The target is a bacterial protein annotated as dynein gamma chain.

Target sequence: MCTNGINTGQFEQMIDQIDDHIKLERRWAHTLAHNASDAGFETVGEKLHQVQALLDEVRATLDDAKDALEDDAQNASGVTVSLV

Starting antibody Fv, with VH and VL each numbered sequentially: VH: DVQLQESGPSLVKPSQTLSLTCSVTGDSVRVRSWSWIRKFPGNRLEYMGYVRSSGGTKYNPSLKSRISITRDTSKNQYYLDLNSVTTEDTATYYCANRRFAYWGQGTLVTVSA VL: DIVLTQSPATLSVTPGNSVSLSCRASQSVGILLHWYQQKSHESPRLLIKYASTLFSGIPSRFRGRGRGTRFRLSINSVETEDFGMYFCQQTKGRPATFGGGTKLEIK

In silico complex, binder last:
Amino acid sequence: MCTNGINTGQFEQMIDQIDDHIKLERRWAHTLAHNASDAGFETVGEKLHQVQALLDEVRATLDDAKDALEDDAQNASGVTVSLV
Amino acid sequence: DVQLQESGPSLVKPSQTLSLTCSVTGDSVRVRSWSWIRKFPGNRLEYMGYVRSSGGTKYNPSLKSRISITRDTSKNQYYLDLNSVTTEDTATYYCANRRFAYWGQGTLVTVSA
Amino acid sequence: DIVLTQSPATLSVTPGNSVSLSCRASQSVGILLHWYQQKSHESPRLLIKYASTLFSGIPSRFRGRGRGTRFRLSINSVETEDFGMYFCQQTKGRPATFGGGTKLEIK
């Protein structure tokens, strides 16, 4: 199914690319949070762990977007379309 | 990068509960949807169900009364429980992400008296 | 449940030749049909999503076609690593279901 010149499979791959970037940034935030804690910067470490949690929510939302893409493709492919 | 590994007993007696663990590395169980699939003797594949990032589940209706898929996000694991097994539940069990891009190696479970 | 019927059950081919595998659905699945390869003692490997979209890292000799109830997987110039089982899967209906498979073997 093509939508706006991008088929469903390509759209899913583009969402995956965004998710790959967020996964990397989540990893960096995790490392920096531990470095901050090791250096005695407790409040900085706590804020960086909060950043990790927000990035996890971004990733969960991207996963939801892929579910929605599959559901939208199912509806667009509808088996009950009839000519009257 | 993403790896899944099934573990659990290879032999289960009829009427007991089959319990399997999928251990995930390289990605987070919390932020993804994860599934179980099984392959019967004779190469028939059956989708069993999945657990969503929200914690909600969706199961194959043929298994609905017997199946439970749960997770432990602190251990980065998710689980299959299949109740009241019979010899017809003998199969190789796979864990996989919902979209089936990553699969575990599979574990053979035999149901025998 | 939507039944997927794969044919032939076994297909023998000499490496270098091309083959086409069939998957027929008992009712329309639109483009929500996907193809997997499974070699002996390995896990399934996703080849094609949405009838025709080649998955990342899959060689271009694999090609999917079809819509609705009739689907085909083509392998142009079969290589020795291509031998094994091939399964189709639909995700239009609930539950998702798999075909019975086609075994591709050396002639």
């Amino acid at each position: 199914m093509c939508t706006n010149g991008i088929n469903t499979g390509q759209f899913e791959q583009m969402i995956d690319q965004i998710d790959d970037h967020i996964k990397l940034e989540r990893r960096w935030a995790h490392t920096l949070a531990h470095n901050a804690s090791d250096a005695g910067f407790e409040t900085v470490g706590e804020k960086l762990h909060q950043v990790q949690a927000l990035l996890d929510e971004v990733r969960a939302t991207l996963d939801d977007a892929k579910d929605a893409l599959e559901d939208d493709a199912q509806n667009a492919s509808g088996v009950t379309v009839s000519l009257v | 990068d993403v790896q899944l590994q099934e573990s659990g007993p290879s032999l289960v007696k009829p009427s007991q509960t089959l319990s399997l663990t999928c251990s995930v590395t390289g990605d987070s169980v919390r932020v993804r949807s994860w599934s179980w699939i099984r392959k019967f003797p004779g190469n028939r594949l059956e989708y069993m169900g999945y657990v969503r990032s929200s914690g909600g589940t969706k199961y194959n209706p043929s298994l609905k009364s017997r199946i439970s898929i749960t997770r432990d996000t602190s251990k980065n694991q998710y689980y299959l429980d299949l109740n009241s097994v019979t010899t017809e539940d003998t199969a190789t069990y796979y864990c996989a992400n919902r979209r089936f891009a990553y699969w575990g190696q599979g574990t053979l479970v035999t149901v025998s008296a | 449940d939507i039944v997927l019927t794969q044919s032939p059950a076994t297909l023998s081919v000499t490496p270098g030749n091309s083959v086409s595998l069939s998957c027929r659905a008992s009712q329309s699945v639109g483009i929500l049909l996907h193809w997997y390869q499974q070699k002996s003692h390995e896990s399934p490997r996703l080849l094609i999503k949405y009838a025709s979209t080649l998955f990342s890292g899959i060689p271009s000799r694999f090609r999917g076609r079809g819509r609705g109830t009739r689907f085909r997987l083509s392998i142009n110039s079969v290589e020795t690593e291509d031998f094994g089982m091939y399964f189709c899967q639909q995700t239009k209906g609930r539950p998702a279901t798999f075909g019975g498979g086609t075994k591709l073997e050396i002639k």

Nothing here is measured in a lab: the structures and the effect of each mutation are all computed predictions.

## Step 1: VL Gly30Asp

For the VL Gly30Asp variant, the predicted strength of binding stays about the same. This CDR-L1 glycine has no steady target contact, and the aspartate only grazes target Asn7, Gly9 and Gln10 in a shifted pose. The starting design remains the incumbent.

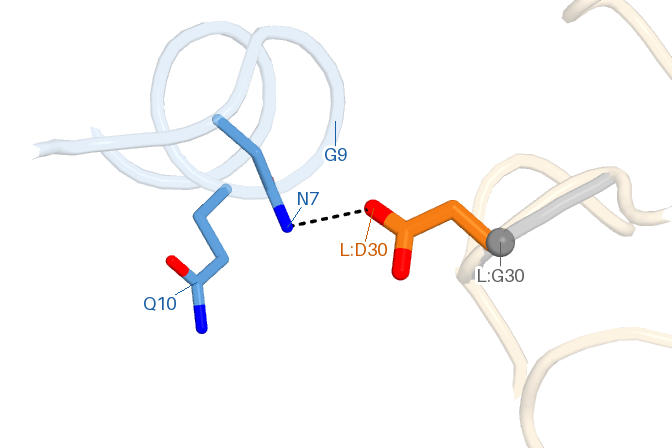
VL Gly30Asp near target Asn7, Gly9 and Gln10, with the old binder laid onto the new pose, the old residue gray, the new one orange and target residues blue. In every panel, a dashed line is a polar contact in that particular model; the text goes by what most predictions agree on, which may be fewer bonds.

## Step 2: VH Ser53Thr + VH Arg98Lys + VL Leu32Phe + VL Lys92Ile

This four-mutation variant shows improved predicted binding. In CDR-H2, VH Ser53 only brushes the target, whereas threonine packs against target Ala60 and Asp63 and hydrogen-bonds to Asp64. VH Lys98 in CDR-H3 keeps the arginine's salt bridges to target Asp67 and Glu70, and VL Phe32 in CDR-L1 covers target Ala73 and Gln74 as leucine does. In CDR-L3, VL Ile92 gives up the lysine's hydrogen bond to the target Gln74 backbone but adds nonpolar contact with Val79. Better packing may explain the gain, though no single mutation can be credited. All four are carried forward.

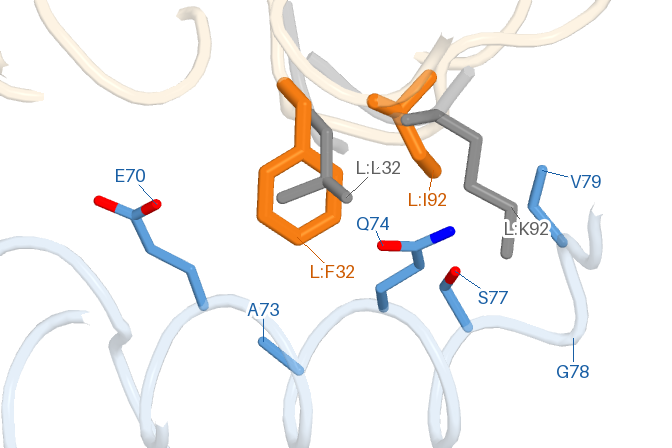
VL Lys92Ile and VL Leu32Phe with target Glu70, Ala73, Gln74 and Val79.

## Step 3: VH Gly26Glu + VH Lys98Gln + VL Thr53Asn

My guess from the modelling is that this trio greatly weakens binding. In the incumbent, the backbone of VH Gly26 in CDR-H1 hydrogen-bonds to target Lys23, VH Lys98 pairs with target Asp67 and Glu70, and VL Thr53 in CDR-L2 rests on target Gly9. The variant cannot be placed reliably, so there are no new contacts to read. Removing a positive charge beside two carboxylates is a plausible cause, but unproven. The incumbent stays.

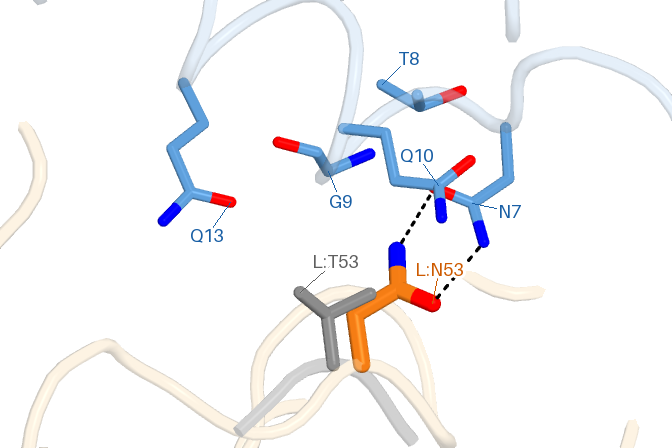
VL Thr53Asn with target Asn7, Thr8, Gly9, Gln10 and Gln13.

## Step 4: VH Ser28Tyr

Should VH Ser28Tyr be adopted, the target is expected to be held more tightly. The CDR-H1 serine makes no lasting contact, while tyrosine reaches target Arg26, packing against it and forming a hydrogen bond. Aromatic rings make good partners for arginine, and the added surface probably accounts for the gain. The mutation is kept.

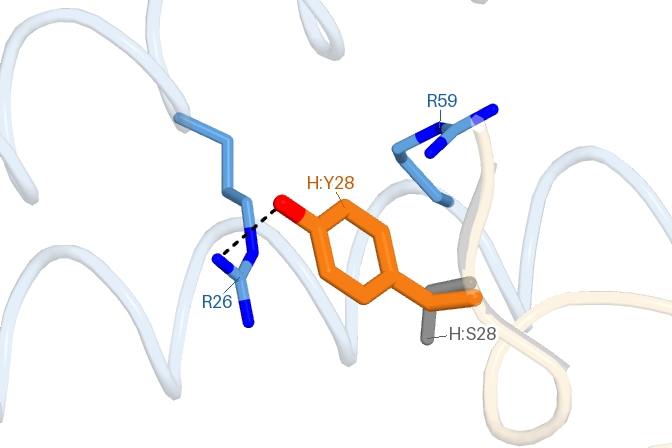
VH Ser28Tyr with target Arg26 and Arg59.

## Step 5: VH Ser33Pro

With VH Ser33Pro, predicted affinity is far lower than the incumbent's. This CDR-H1 serine hydrogen-bonds to target Asp63, whereas proline, with neither a hydroxyl nor a backbone NH, merely presses against it. VH Thr53 also loses its contacts with target Asp63 and Asp64. The acidic patch seems to need a hydrogen-bond donor here, and serine stays.

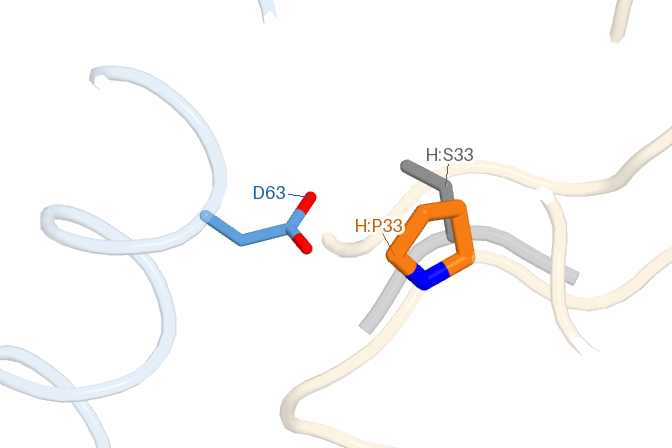
VH Ser33Pro beside target Asp63.

## Step 6: VH Arg32Tyr

Next comes VH Arg32Tyr, and modelled binding worsens sharply. The CDR-H1 arginine forms a salt bridge with target Asp19, although it sits close to the like charges of target Arg59 and Lys66. Tyrosine trades that for a hydrogen bond to target Arg59, and VL Leu54 loses its backbone bond to target Gln13. A positive charge among the nearby aspartates may be worth more than the repulsion costs. Arginine is retained.

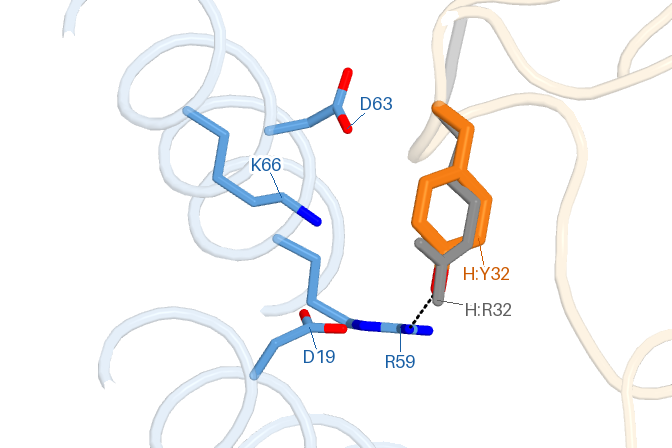
VH Arg32Tyr among target Asp19, Arg59, Asp63 and Lys66.

## Step 7: VL Ser28Gln

For the VL Ser28Gln variant, computed binding strength is essentially unchanged. The serine in CDR-L1 just skims target Val79, and glutamine finds no steady partner, so little is at stake either way. The incumbent stands.

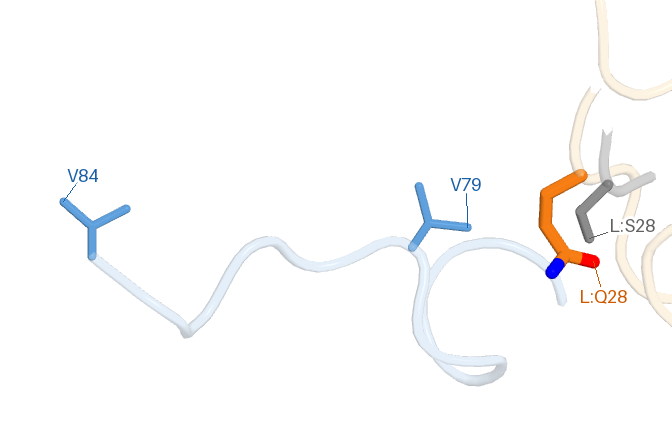
VL Ser28Gln near target Val79 and Val84.

## Step 8: VL Gly30Asp

Tried on the present incumbent, VL Gly30Asp shows improved predicted binding. Glycine only grazes target Val79, but aspartate now packs against target Ser77 at the end of a helix. VL Ser28, Phe32 and Arg67 gain contacts with target Val79, Glu70 and Met1, respectively, while VL Tyr50 loses a hydrogen bond to target Glu70. The aspartate forms no salt bridge, so the benefit looks like closer seating of CDR-L1. The same mutation is neutral in step 1, which suggests that it depends on the changes adopted since. It is carried forward.

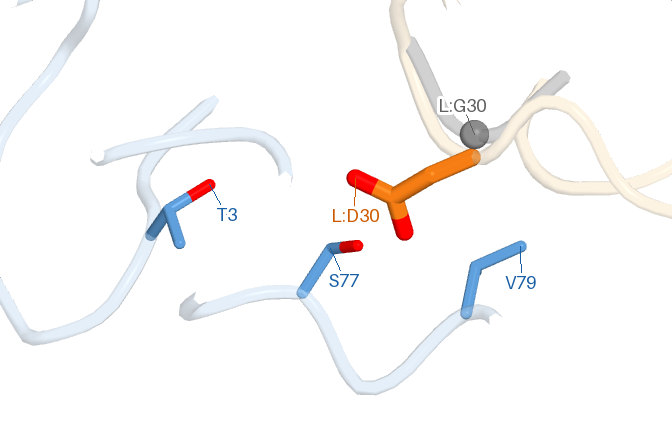
VL Gly30Asp with target Thr3, Ser77 and Val79.

## Step 9: VL Tyr50Asn

My expectation is that VL Tyr50Asn weakens binding. This CDR-L2 tyrosine lies across target Thr8, Gly9, Glu12 and Glu70 and hydrogen-bonds to Glu12. Asparagine, apparently too short, keeps none of this. VH Arg32, Lys98 and Arg99 gain salt bridges, but VH Ser33 loses its bonds to target Asp63, and the extra charge pairs do not seem to replace the ring. Tyrosine stays.

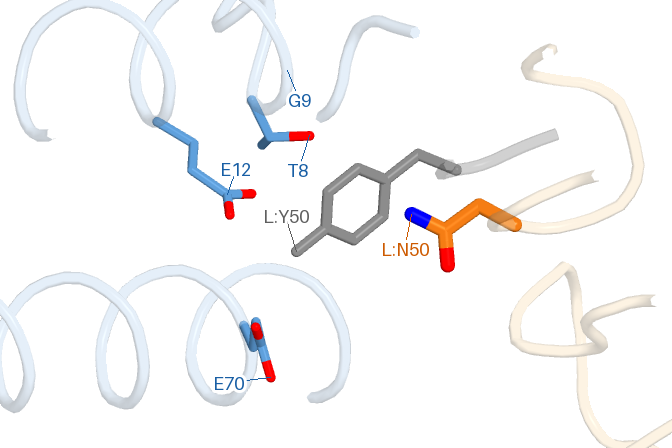
VL Tyr50Asn with target Thr8, Gly9, Glu12 and Glu70.

## Step 10: VH Gly26Asp + VH Tyr28Phe + VL Thr91Ser

Should these three mutations be adopted, the target is predicted to be held more tightly. VH Asp26 keeps the backbone bond to target Lys23, and its negative charge may suit that lysine. VH Phe28 still packs on target Arg26 without the tyrosine's hydrogen bond, suggesting that the ring is what matters. In CDR-L3, VL Ser91 preserves the threonine's bonds to target Glu70 and Gln74. VL Tyr50 regains its bond to target Glu70, while VH Ser33 keeps only its backbone bond to target Asp63. These small changes do not clearly explain the gain or single out a mutation. All three join the incumbent.

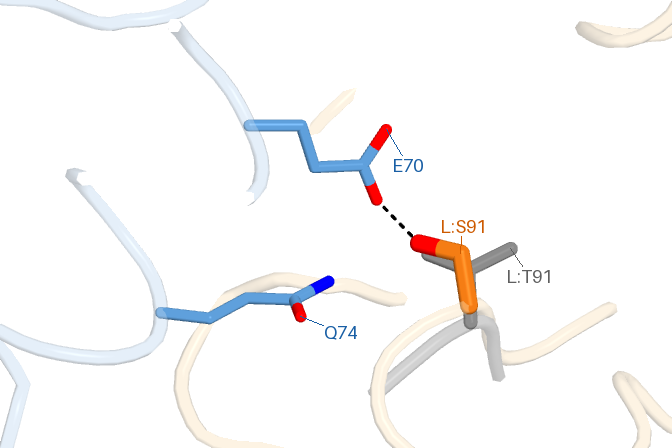
VL Thr91Ser with target Glu70 and Gln74.

## Step 11: VH Asp27Glu + VL Asp30Gly + VL Tyr50Phe + VL Leu54Phe

For this combination, predicted affinity is much lower than the incumbent's. VH Glu27 in CDR-H1 keeps the salt bridge to target Arg59 but comes close to the like charge of target Asp19. VL Gly30 gives up packing on target Ser77 and Val79, undoing step 8. VL Phe50 still covers target Thr8, Gly9 and Glu12, but without a hydroxyl it cannot hydrogen-bond to Glu12 or Glu70. In CDR-L2, VL Phe54 loses the leucine's backbone bond to target Gln13. Any of these could contribute, and none is kept.

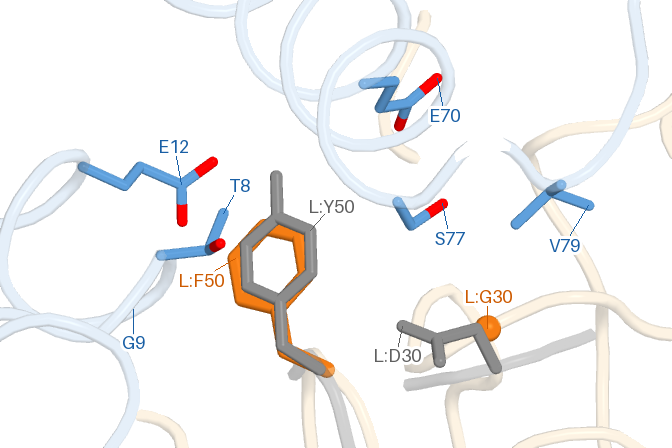
VL Tyr50Phe and VL Asp30Gly with target Thr8, Gly9, Glu12, Glu70, Ser77 and Val79.

## Step 12: VH Arg99Tyr

The mutation here is VH Arg99Tyr, and computed binding worsens greatly. This CDR-H3 arginine bridges target Asp63 and Asp67, one helical turn apart, while packing against Lys66. Tyrosine keeps the packing and hydrogen-bonds to target Asp67, but both salt bridges go, as do the contacts of VL Tyr50 with target Glu70. The paired carboxylates appear to need a cation, even with a lysine alongside. Arginine remains.

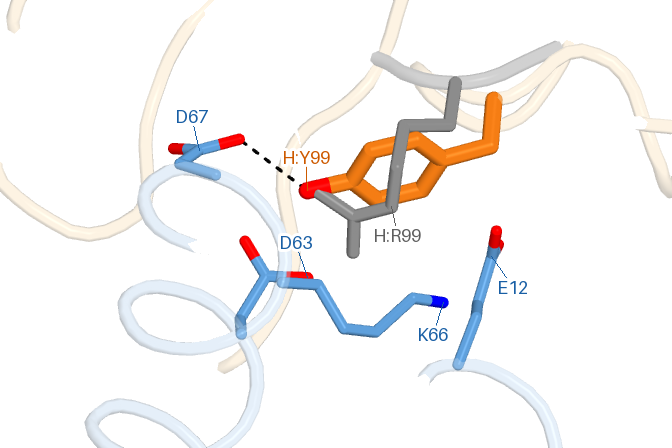
VH Arg99Tyr with target Glu12, Asp63, Lys66 and Asp67.

## Step 13: VH Arg30Thr + VH Arg32Gly + VL Phe32Lys + VL Ile92Lys

For this variant, the predicted strength of binding shrinks drastically. In CDR-H1, VH Thr30 loses the arginine's salt bridge to target Glu57, and VH Gly32 loses its packing on target Asp63. The two VL lysines leave the patch formed by target Ala73, Gln74, Val79 and Val81. In a different pose, both pair with target Glu70, and VL Lys32 also with Glu12. New salt bridges evidently need not make up for the contacts they displace, though the blame cannot be divided. The incumbent stays.

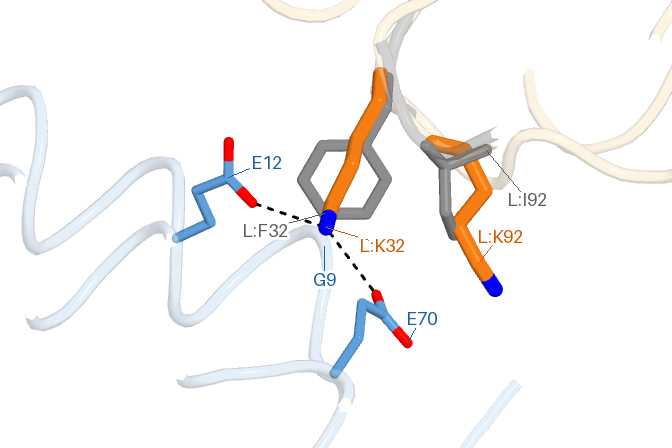
VL Phe32Lys and VL Ile92Lys with target Gly9, Glu12 and Glu70, the old binder laid onto the new pose.

## Step 14: VL Ile92Thr

The VL Ile92Thr variant shows roughly unchanged predicted binding. Isoleucine packs against target Gln74, Val79 and Val81, while the smaller threonine, also β-branched, keeps only Val79. That contact may be enough at this position. The bond from VL Tyr50 to target Glu70 disappears too, so it seems dispensable. Isoleucine is retained.

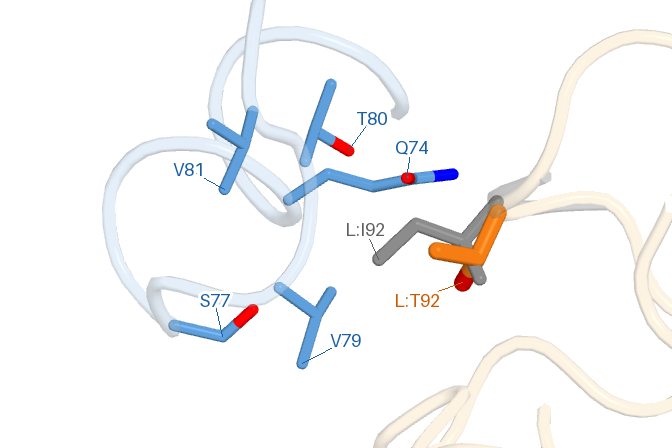
VL Ile92Thr with target Gln74, Ser77, Val79, Thr80 and Val81.

## Step 15: VL Phe32Lys

My reading of the prediction is that VL Phe32Lys alone severely weakens binding. Phenylalanine lies against target Glu70, Ala73 and Gln74. Lysine still touches target Glu70 and hydrogen-bonds to the backbone there and at Leu69, but leaves Ala73 and Gln74. Neighbouring VL Asp30 and Ile31 lose target Ser77 and Met1, respectively. A nonpolar side chain here probably seats the whole loop, and phenylalanine stays.

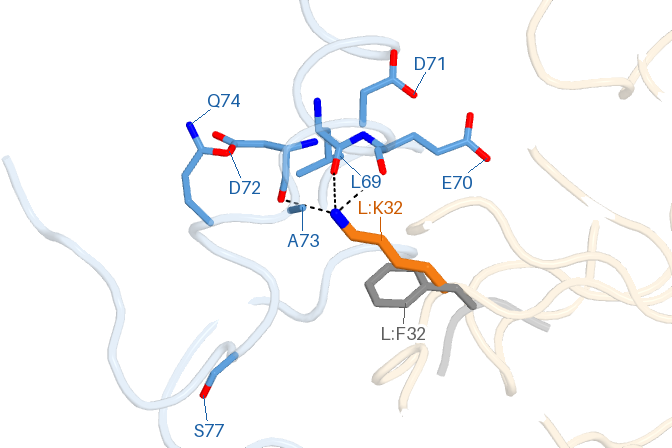
VL Phe32Lys with target Leu69, Glu70, Ala73, Gln74 and Ser77.

## Step 16: VL Phe32Tyr

Should VL Phe32Tyr be adopted, the target is expected to be held far more weakly. The ring still meets target Glu70 and Gln74 but no longer Ala73. VL Asp30 and Ile31 lose the same contacts as with lysine, and VL Ser91 loses its backbone bond to target Gln74. Leucine and phenylalanine both reach target Ala73 while lysine and tyrosine do not, so the site seems to have no place for a polar tip. The incumbent is unchanged.

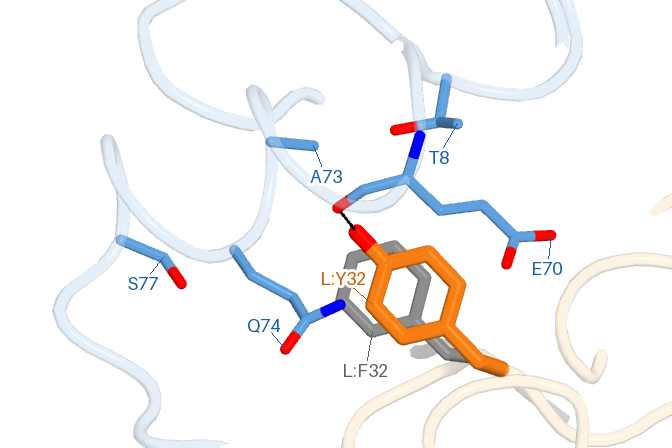
VL Phe32Tyr with target Thr8, Glu70, Ala73, Gln74 and Ser77.

## Step 17: VH Asp27Trp

With VH Asp27Trp, predicted affinity falls far below the incumbent's. Tryptophan replaces the salt bridge to target Arg59 with packing on target Asp56, Arg59 and Asp63. VH Val31 loses its own hold on target Asp56 and Arg59, and VH Asp26 its bond to target Lys23. The bulky ring appears to displace its neighbours as well as removing a useful charge, and aspartate stays.

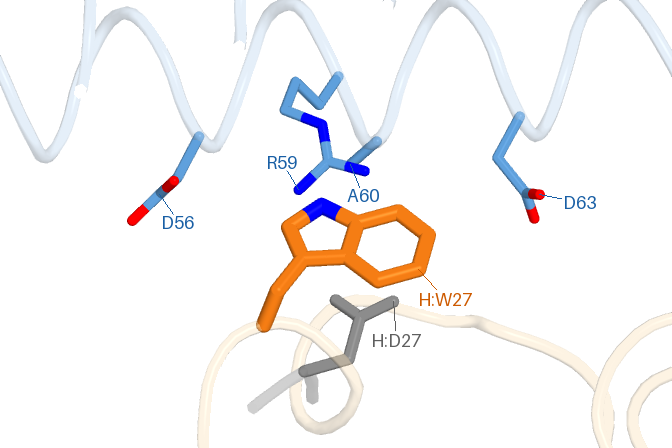
VH Asp27Trp with target Asp56, Arg59, Ala60 and Asp63, the old binder laid onto the new pose.

## What the target wants

The best design is the incumbent from step 10, with a confidently modelled interface and far better predicted binding than the start. It carries VH Gly26Asp + Ser28Phe + Ser53Thr + Arg98Lys and VL Gly30Asp + Leu32Phe + Thr91Ser + Lys92Ile.

Final sequence: VH: DVQLQESGPSLVKPSQTLSLTCSVTDDFVRVRSWSWIRKFPGNRLEYMGYVRTSGGTKYNPSLKSRISITRDTSKNQYYLDLNSVTTEDTATYYCANKRFAYWGQGTLVTVSA VL: DIVLTQSPATLSVTPGNSVSLSCRASQSVDIFLHWYQQKSHESPRLLIKYASTLFSGIPSRFRGRGRGTRFRLSINSVETEDFGMYFCQQSIGRPATFGGGTKLEIK

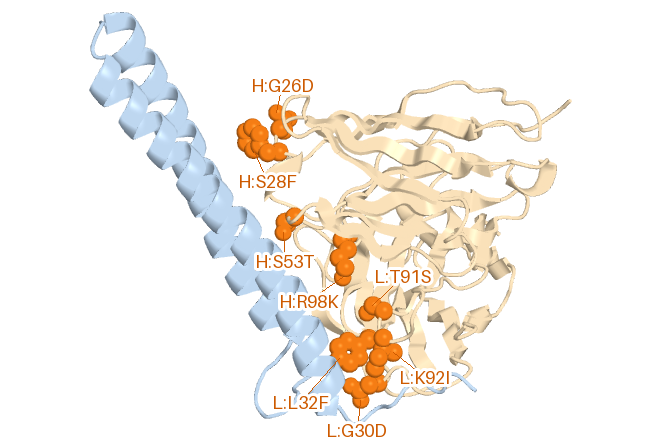
The final complex, with the target pale blue, the binder pale orange and side chains that differ from the start as orange spheres.

Along the target's acidic helix, the predictions favor positive charges and hydrogen-bond donors. VH Arg99 at target Asp63 and Asp67, and VH Arg32 and Ser33 near Asp63, have the clearest support. The best design also has VH Arg30 at target Glu57, VH Thr53 at Asp64 and VH Lys98 at Asp67, though none is tested alone. For the target's arginines, the predictions favor a small acid at VH 27, facing Arg59, and an aromatic ring at VH 28, against Arg26.

On the VL side, they favor close packing: phenylalanine at VL 32 on target Ala73 and Gln74, tyrosine at VL 50 across target Thr8, Gly9 and Glu12, and, in this background, aspartate at VL 30 beside target Ser77. VL 92 accepts isoleucine or threonine against target Val79, and VL 28 seems to matter little.

They argue against proline at VH 33, tryptophan at VH 27, tyrosine in place of VH Arg32 or Arg99, a short side chain at VL 50, and a polar or charged tip at VL 32.